The target was a dUTP diphosphatase from Eubacteriales, an enzyme that hydrolyses dUTP and so helps keep uracil out of DNA. The site combined a largely hydrophobic helical surface with neighbouring strands bearing charged and aromatic side chains.

Target sequence: MAGEQRIRDVYIQYDKNGETPKYETPLAAGADLFAAEDMVIRPFEKVAIPLGLKFAISDNMELQIRARSGLSLRTNLKISNSIGTIDADSVSDISVILENNYNIANLPYEIANDISILDDLKNNYTEVRLSDYLEAKGHDVSSYEDEGKKAYKKLLKTYIYLDKNGNPYGTIYIKKGNRIAQMVLAKYYKANFIKTDDVSKLKSVNRGGGFGHTGF

Starting nanobody: DVQLVESGGGLVNPGGSLRLSCAASGRTNNTIFIGWFRQAPGKEREFVVAIITIAGRSDAVSLEGRFTISRDNAKNTVYLQINSLRPEDTAVYYCASLVNWRDSSGKRSKFDLYWGQGTLVTVSS

This is the structural model for those sequences.
């Protein structure tokens, strides 16, 4: 019964390196999305990674861009806009907005769980003064010091750890073709908002609780 | 170069306490990590406790509260205090240090990792 199936037509326009989203199993709710380009995501950076795709979907549908659990477990990557919503009338190129939440303060705890990090630091990283790193990236660090803020002056004299590509410890490298998110095609409804003075009067059971209690 | 020499291992009863020493010689001013790991027979090496300096801030990190670390800068020595010893604490305890060397300009650096030879702690029943 095709009309009762969970399958709907989605038209795809391919751009450079676009790959068709892939459902891994017959009952998978999400299809894997693939990076169309190599990308470097440094600690606290947000980047938009193109999929090389445009979609045309039915007027009563949306595309949701969701995180992949495996990637979320293995890395500090998060999708910046939570569940990304792609409206039915969107015809723009689609990108996944990823942020790298690596905090160097975690490094001691990482070493506690993985001794090989000491060898990795020894073999693959150098320590560079922050001011030198910023200058190499085109920043005028003299203006930062001239602002007179003691904290900025002290911070500029600290050191960071750079890998062999000149990127800070905790940088994540995405390769073209990597699975970076998943999409869910969903039907949506628009709310008609009706004011009430007391929502509990509209419910048959009022549990009076905090998070995790039943309600609408 | 840095040399690390552990001492203080031995046979102790369950519930007892033991203090291990790690004397460091050579250049230690640029130490990023100084701490302790252990390896029980048939097991992989496991983190115990360390003082770790990141971005100018030093923090002590331990496997659990029974393990504490202290440092005597005058003697270039760090100590591992083990309280409430248990039979599962039986292991060879290794001191380790990650040191960063910089040239005179301060712009070029190289990390070196050093290990001690280990000291045996045995907790008997």
């Amino acid at each position: 019964m095709a009309g009762e199936q969970r399958i709907r037509d989605v038209y795809i326009q391919y751009d450079k390196n676009g790959e068709t989203p892939k459902y891994e199993t017959p009952l998978a709710a999400g299809a894997d999305l693939f990076a169309a380009e190599d990308m470097v995501i440094r600690p606290f950076e947000k980047v938009a990674i193109p999929l090389g795709l445009k979609f045309a979907i039915s007027d009563n549908m949306e595309l949701q861009i969701r995180a992949r659990s495996g990637l979320s477990l293995r890395t500090n990557l998060k999708i910046s806009n939570s569940i990304g919503t792609i409206d039915a009338d969107s015809v723009s190129d689609i990108s996944v907005i990823l942020e790298n939440n690596y905090n160097i303060a975690n490094l001691p705890y990482e070493i506690a769980n993985d001794i090989s990090i000491l060898d990795d630091l020894k073999n693959n990283y150098t320590e560079v003064r922050l001011s030198d790193y910023l200058e190499a990236k085109g920043h005028d660090v003299s203006s930062y010091e001239d602002e007179g803020k003691k904290a900025y002056k002290k911070l500029l004299k600290t050191y960071i750890y750079l890998d062999k590509n000149g990127n800070p410890y905790g940088t994540i490298y995405i390769k073209k073709g990597n699975r970076i998110a998943q999409m869910v095609l969903a039907k949506y409804y628009k709310a008609n908002f009706i004011k009430t003075d007391d929502v509990s009067k509209l419910k048959s059971v009022n549990r009076g609780g905090g998070f995790g209690h039943t309600g609408f | 170069d840095v040399q690390l020499v552990e001492s203080g291992g031995g046979l102790v009863n369950p519930g007892g306490s033991l203090r291990l020493s790690c004397a460091a010689s050579g250049r230690t001013n640029n130490t990023i990590f100084i701490g302790w790991f252990r390896q029980a027979p048939g097991k992989e090496r496991e983190f115990v406790v360390a003082i770790i300096t990141i971005a100018g801030r030093s923090d002590a990190v331990s496997l659990e509260g029974r393990f504490t670390i202290s440092r005597d800068n005058a003697k270039n020595t760090v100590y591992l205090q083990i309280n409430s010893l248990r039979p599962e604490d039986t292991a060879v305890y290794y001191c380790a240090s990650l040191v960063n060397w910089r040239d005179s300009s301060g712009k070029r650096s190289k990390f070196d990792l050093y290990w001690g030879q280990g000291t045996l702690v045995t907790v008997s029943s």

Residues are numbered sequentially along each chain, not by an antibody scheme. Every structure and outcome here was predicted by a model, and none was checked by experiment.

At the start, the binder's F33, F37, R45, F47 and W115 covered the target's helical stretch from I111 to L118. CDR2 lay against target P108 and its neighbours, while CDR3 reached L121, E127 and Y161. This design was the first baseline.

Trial 1 combined T53R and S58L in CDR2 with N100S in CDR3, and came out far ahead in the prediction. Where threonine had only grazed target Y161, R53 made a backbone hydrogen bond to it. The smaller S100 kept the hydrogen bond to target E127, and position 58 had no lasting contact before or after. Binder R108 gained packing on target V128, although some packing elsewhere was lost. The new bond may have helped, but no change was tested alone. All three entered the baseline.

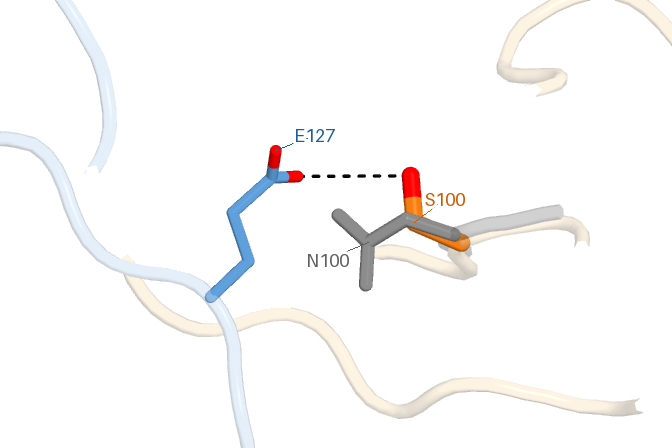
N100S beside target E127, with the old side chain gray, the new one orange and target residues blue. These views use one predicted model apiece and draw its polar contacts as dashes; the discussion ignores those that don't recur across predictions.

Trial 2, with L98V, R108H and K110L in CDR3, was predicted to bind much more weakly. No reliable bound arrangement emerged. Binder L98 had rested on target L121, R108 had hydrogen-bonded to T126 and lain against V128, and K110 had only brushed T126. The shorter valine and histidine may have failed to reach those partners.

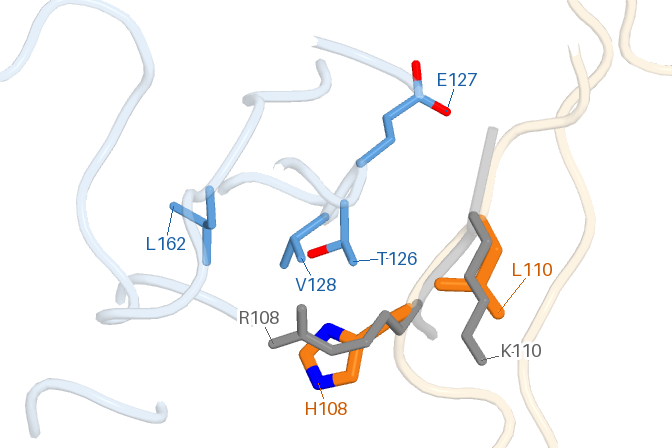
R108H and K110L near target T126, E127, V128 and L162.

Trial 3 made L98N, S100A and L113W in CDR3, for a large predicted loss. The model could not place the binder with confidence. Asparagine put a polar group where leucine had met target L121, alanine removed the hydroxyl available to E127, and tryptophan added bulk where leucine had fitted against L118 and D119. Any of these could have contributed.

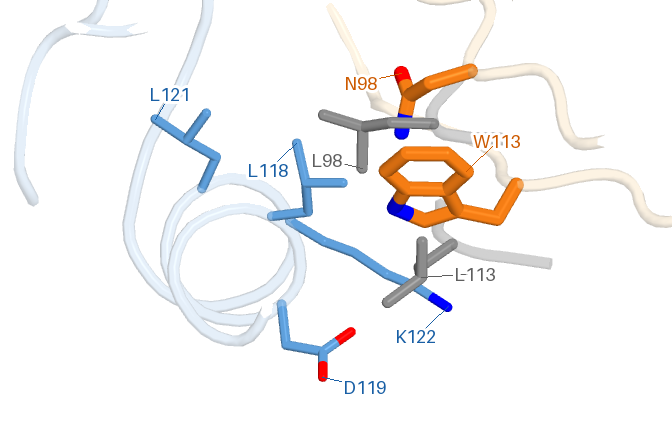
L113W and L98N near target L118, D119, L121 and K122.

Trial 4 introduced I52R in CDR2 with R108L and S109K in CDR3, and fell far behind in the prediction. The binding mode became uncertain. A charge replaced the isoleucine that had touched target P108, and leucine could not reproduce arginine's hydrogen bond to T126. Binder S109 had bonded to E127 backbone to backbone, which lysine could in principle also do.

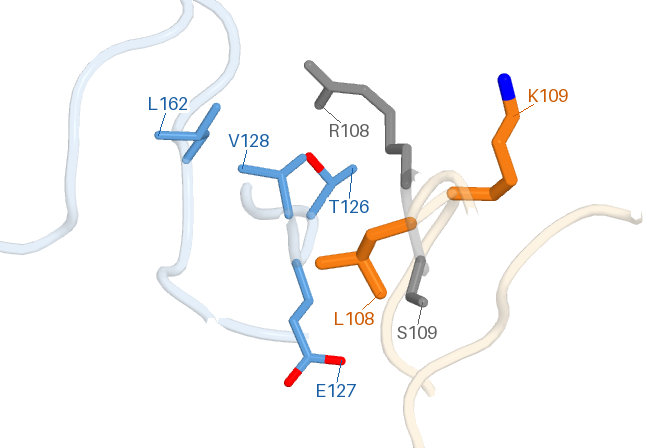
R108L and S109K, overlaid on the baseline pose, near target T126, E127, V128 and L162.

Trial 5 changed CDR3 by L98K, S109Y and F111L, and predicted binding was much weaker. No convincing complex formed. Lysine brought a charge to the hydrophobic contact with target L121, which was probably costly. Tyrosine also added bulk beside E127, and binder position 111 lost the ring that had lain against L121, Y125 and Y161.

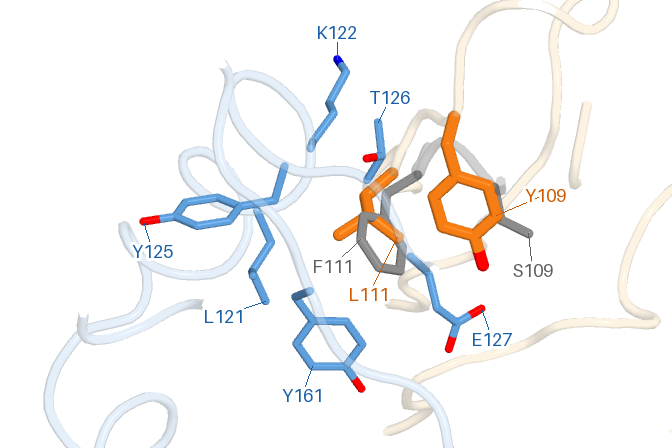
F111L and S109Y, overlaid on the baseline pose, near target L121, Y125, E127 and Y161.

Trial 6 made W101R, K107S and S109R in CDR3, and was predicted to strengthen binding. Binder R109 kept the backbone bond to target E127 and added packing and a hydrogen bond to Y159, despite approaching the like-charged R129. Binder R53 gained a salt bridge to E127, while W115 lost contact with target I115. Positions 101 and 107 made little or no contact in either form, so arginine's reach at 109 was the likeliest explanation. The baseline took on all three changes.

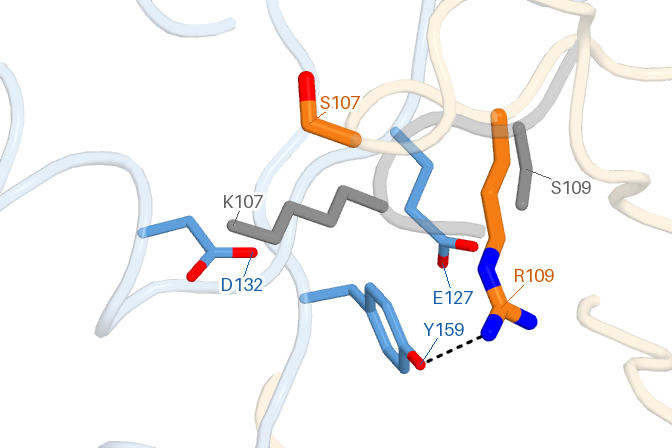
S109R and K107S near target E127, D132 and Y159.

Trial 7, with R53I in CDR2 and R109I and F111W in CDR3, gave a large predicted loss. The model found no dependable placement. The isoleucines could supply neither R53's salt bridge to target E127 nor R109's side-chain hydrogen bond to Y159. Tryptophan may also have crowded the space among target L121, Y125 and Y161.

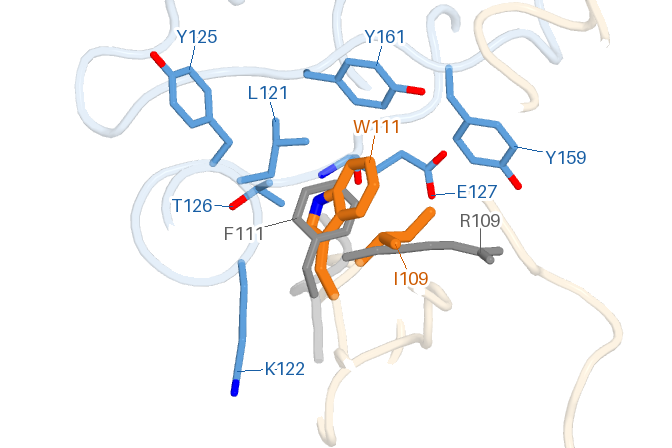
F111W and R109I near target L121, Y125, E127, Y159 and Y161.

Trial 8 paired I52S in CDR2 with F111I in CDR3, and was predicted to bind more tightly. Serine gave up most of the contact with target P108. The binder's new I111 retained phenylalanine's partners L121, Y125, T126 and Y161, trading E127 for K122. Binder I32 settled against target E127 and Y161, and R53 exchanged its backbone bond to Y161 for packing on Y159. The smaller side chains perhaps let the loops seat better. Both were carried into the baseline.

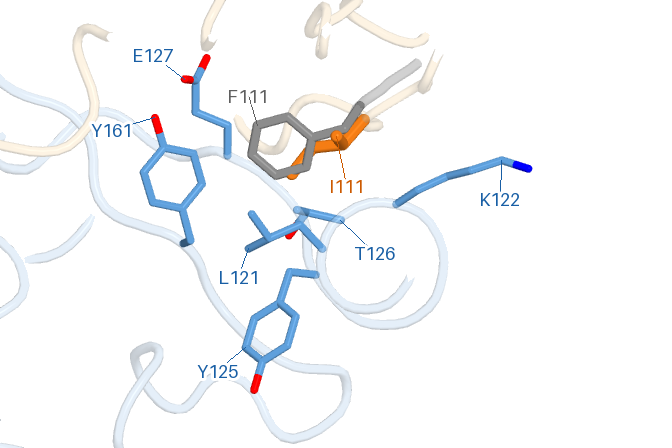
F111I among target L121, K122, Y125, T126 and Y161.

Trial 9 made F33V in CDR1, G56F in CDR2 and R109Q in CDR3, and was predicted to weaken binding sharply. The complex was no longer well defined. Valine offered less surface than F33 had to target I111 and L118. Neutral glutamine could not keep the salt bridge that R109 by then made with E127. G56 had no stable contact, although replacing glycine can strain a loop.

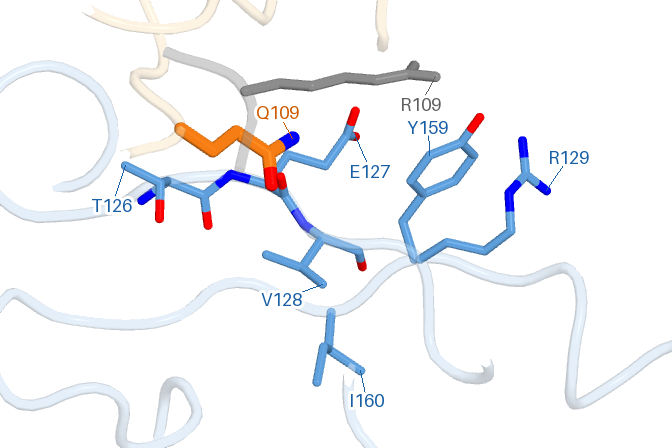
R109Q, overlaid on the baseline pose, near target E127, R129 and Y159.

Trial 10 combined G56L in CDR2 with R108L and R109N in CDR3, and came out far behind in the prediction. Again the binder had no trustworthy placement. Its R108 had stretched across target T126, V128 and L162, and R109 had linked E127 and Y159. Shortening both may have loosened the hold on the strands, though the lost glycine was another candidate.

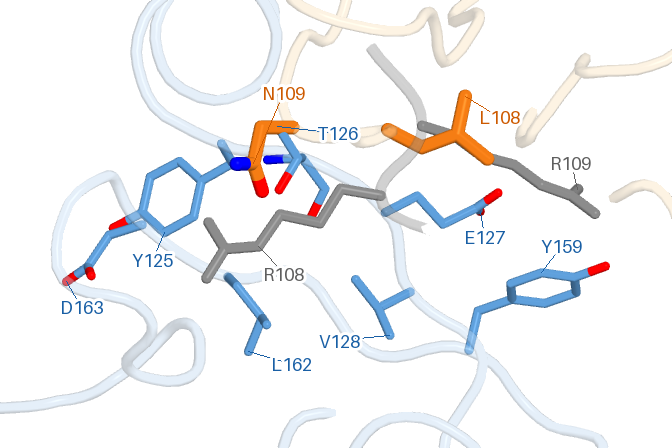
R108L and R109N, overlaid on the baseline pose, near target T126, E127, V128, Y159 and L162.

Trial 11, with I54L in CDR2 and L98H and L113P in CDR3, made predicted binding far weaker. No clear binding mode remained. Binder I54 had nestled among target I104, L107, P108 and Y161, where leucine's different branching might have fitted less well. Histidine and proline replaced the leucines that together covered target L118, and proline may also have distorted the loop.

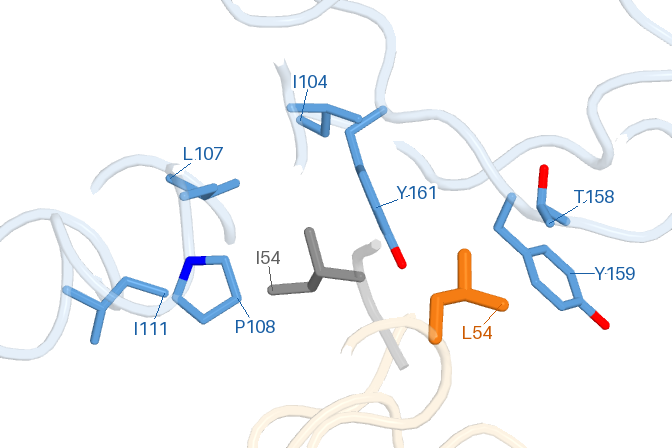
I54L, overlaid on the baseline pose, near target I104, L107, P108 and Y161.

Trial 12 made one change in each CDR, I32Y, I54V and R109I, and the predicted loss was large. The model settled on no credible complex. Tyrosine needed more room than I32 had beside target E127 and Y161, and valine shortened the side chain facing I104 and L107. Isoleucine at 109 removed the side-chain bonds to E127 and Y159. Their separate costs were unknown.

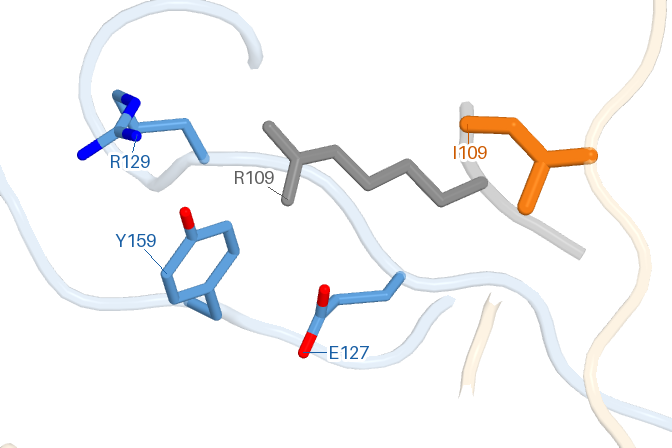
R109I, overlaid on the baseline pose, near target E127, R129 and Y159.

Trial 13 introduced A55M in CDR2 with S107A and R109P in CDR3, and was predicted to bind more weakly. Methionine kept alanine's contact with target A105, but A107 lost serine's contact with D132, and binder R108 left V128. P109 only skimmed T126 and E127, losing the salt bridge and both the backbone and side-chain hydrogen bonds. Proline has neither a charge nor a backbone NH, so it probably accounted for much of the loss.

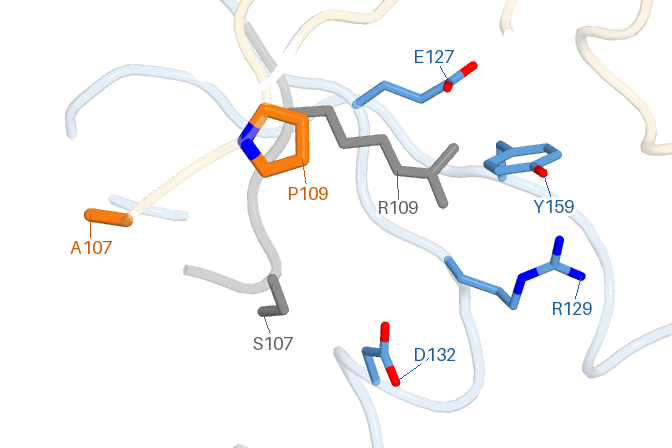
R109P and S107A near target E127, R129, D132 and Y159.

Trial 14 made F33Y in CDR1, R53N in CDR2 and R108M in CDR3, and predicted binding was essentially unchanged. Y33 kept target I111 and L118 and added P108. M108 still lay along T126 and V128, though not L162, suggesting that a long, flexible side chain could serve without a charge. N53 lost the salt bridge to E127, so that bridge seemed dispensable here. Binder I54 and I111 also lost some packing. The baseline was retained.

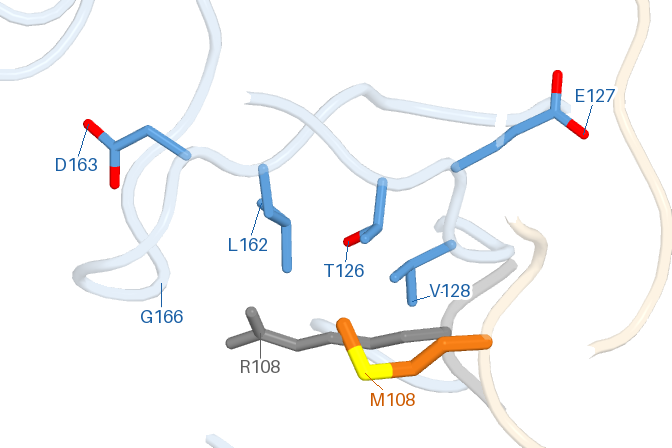
R108M near target T126, V128 and L162.

Trial 15 paired F33Y in CDR1 with I111V in CDR3, and fell well behind in the prediction. Y33 still met target I111 and L118, but V111 made only glancing contacts where isoleucine had packed against L121, K122 and Y125. The binder shifted, and its I54, L98 and S100 each lost packing. Because F33Y had been tolerated in trial 14, albeit with other changes, the undersized valine was the likelier cause.

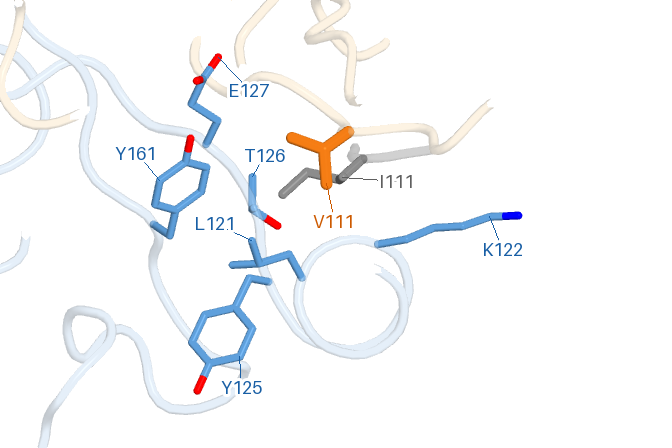
I111V among target L121, K122, Y125, T126 and Y161.

Trial 16, with S107G and D112G in CDR3, came out about level in the prediction. Glycine at 107 gave up the contact with target D132, and position 112 only brushed K122 in either form. Both side chains appeared peripheral, and the baseline stayed.

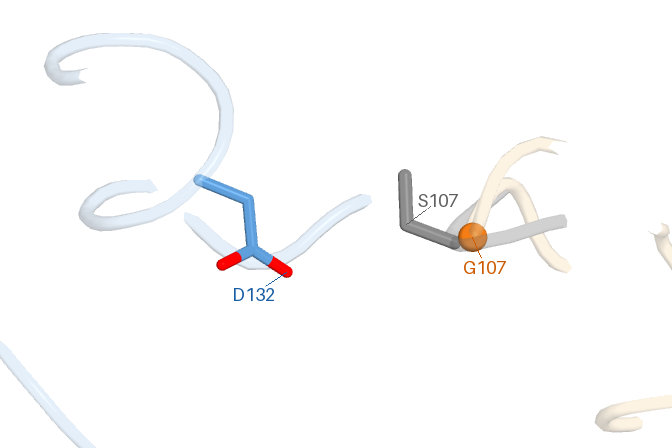
S107G near target D132.

Trial 17 made L98H, S107T and L113F in CDR3, and was predicted to weaken binding greatly. The binder's position became uncertain. S107 had touched target D132, but that contact had seemed expendable. More probably, rings fitted poorly where the two leucines had covered target L118, L121 and K122.

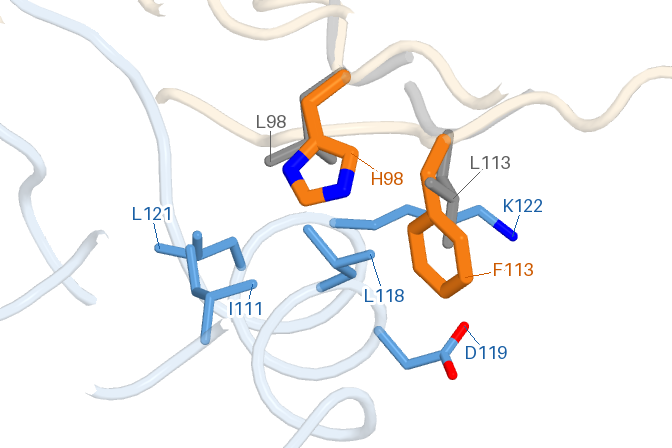
L113F and L98H near target L118, D119, L121 and K122.

The best design overall came from trial 8. It carried I52S, T53R, S58L, N100S, W101R, K107S, S109R and F111I, had a confidently modelled interface, and was predicted to bind far more tightly than the start.

Final nanobody: DVQLVESGGGLVNPGGSLRLSCAASGRTNNTIFIGWFRQAPGKEREFVVAISRIAGRLDAVSLEGRFTISRDNAKNTVYLQINSLRPEDTAVYYCASLVSRRDSSGSRRKIDLYWGQGTLVTVSS

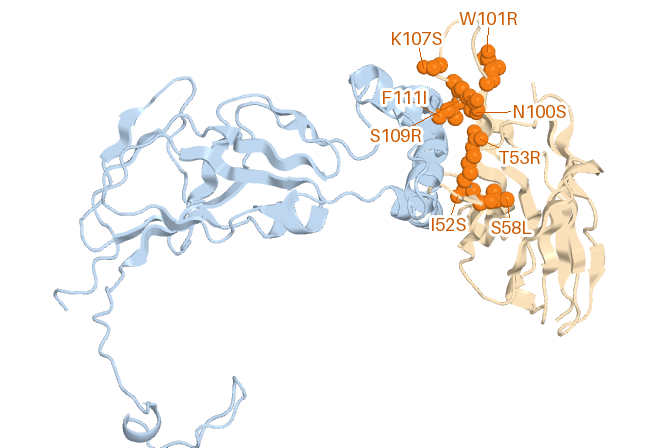
The whole final complex, with the target pale blue, the binder pale orange and side chains that differ from the start as orange spheres.

The predictions favored hydrophobic cover for the target's helices, supplied by an aromatic residue at binder position 33, the framework's F37 and F47, isoleucine at 54, and leucines at 98 and 113. At binder position 111, isoleucine suited the patch around target L121, Y125 and Y161, whereas valine appeared too small. On the strands, they favored a hydrogen-bonding side chain at 100 facing E127, a long one at 108 across T126 and V128, and arginine at 109 to join E127 and Y159 while keeping the backbone bond.

Designs that replaced binder I54, L98, L113 or R109, or put histidine or leucine at 108, all fared worse in the prediction. Those changes always came with others, so no single one was proven responsible. The predictions nonetheless favored leaving these positions intact, and above all avoiding polar or charged groups at 98 and proline at 109.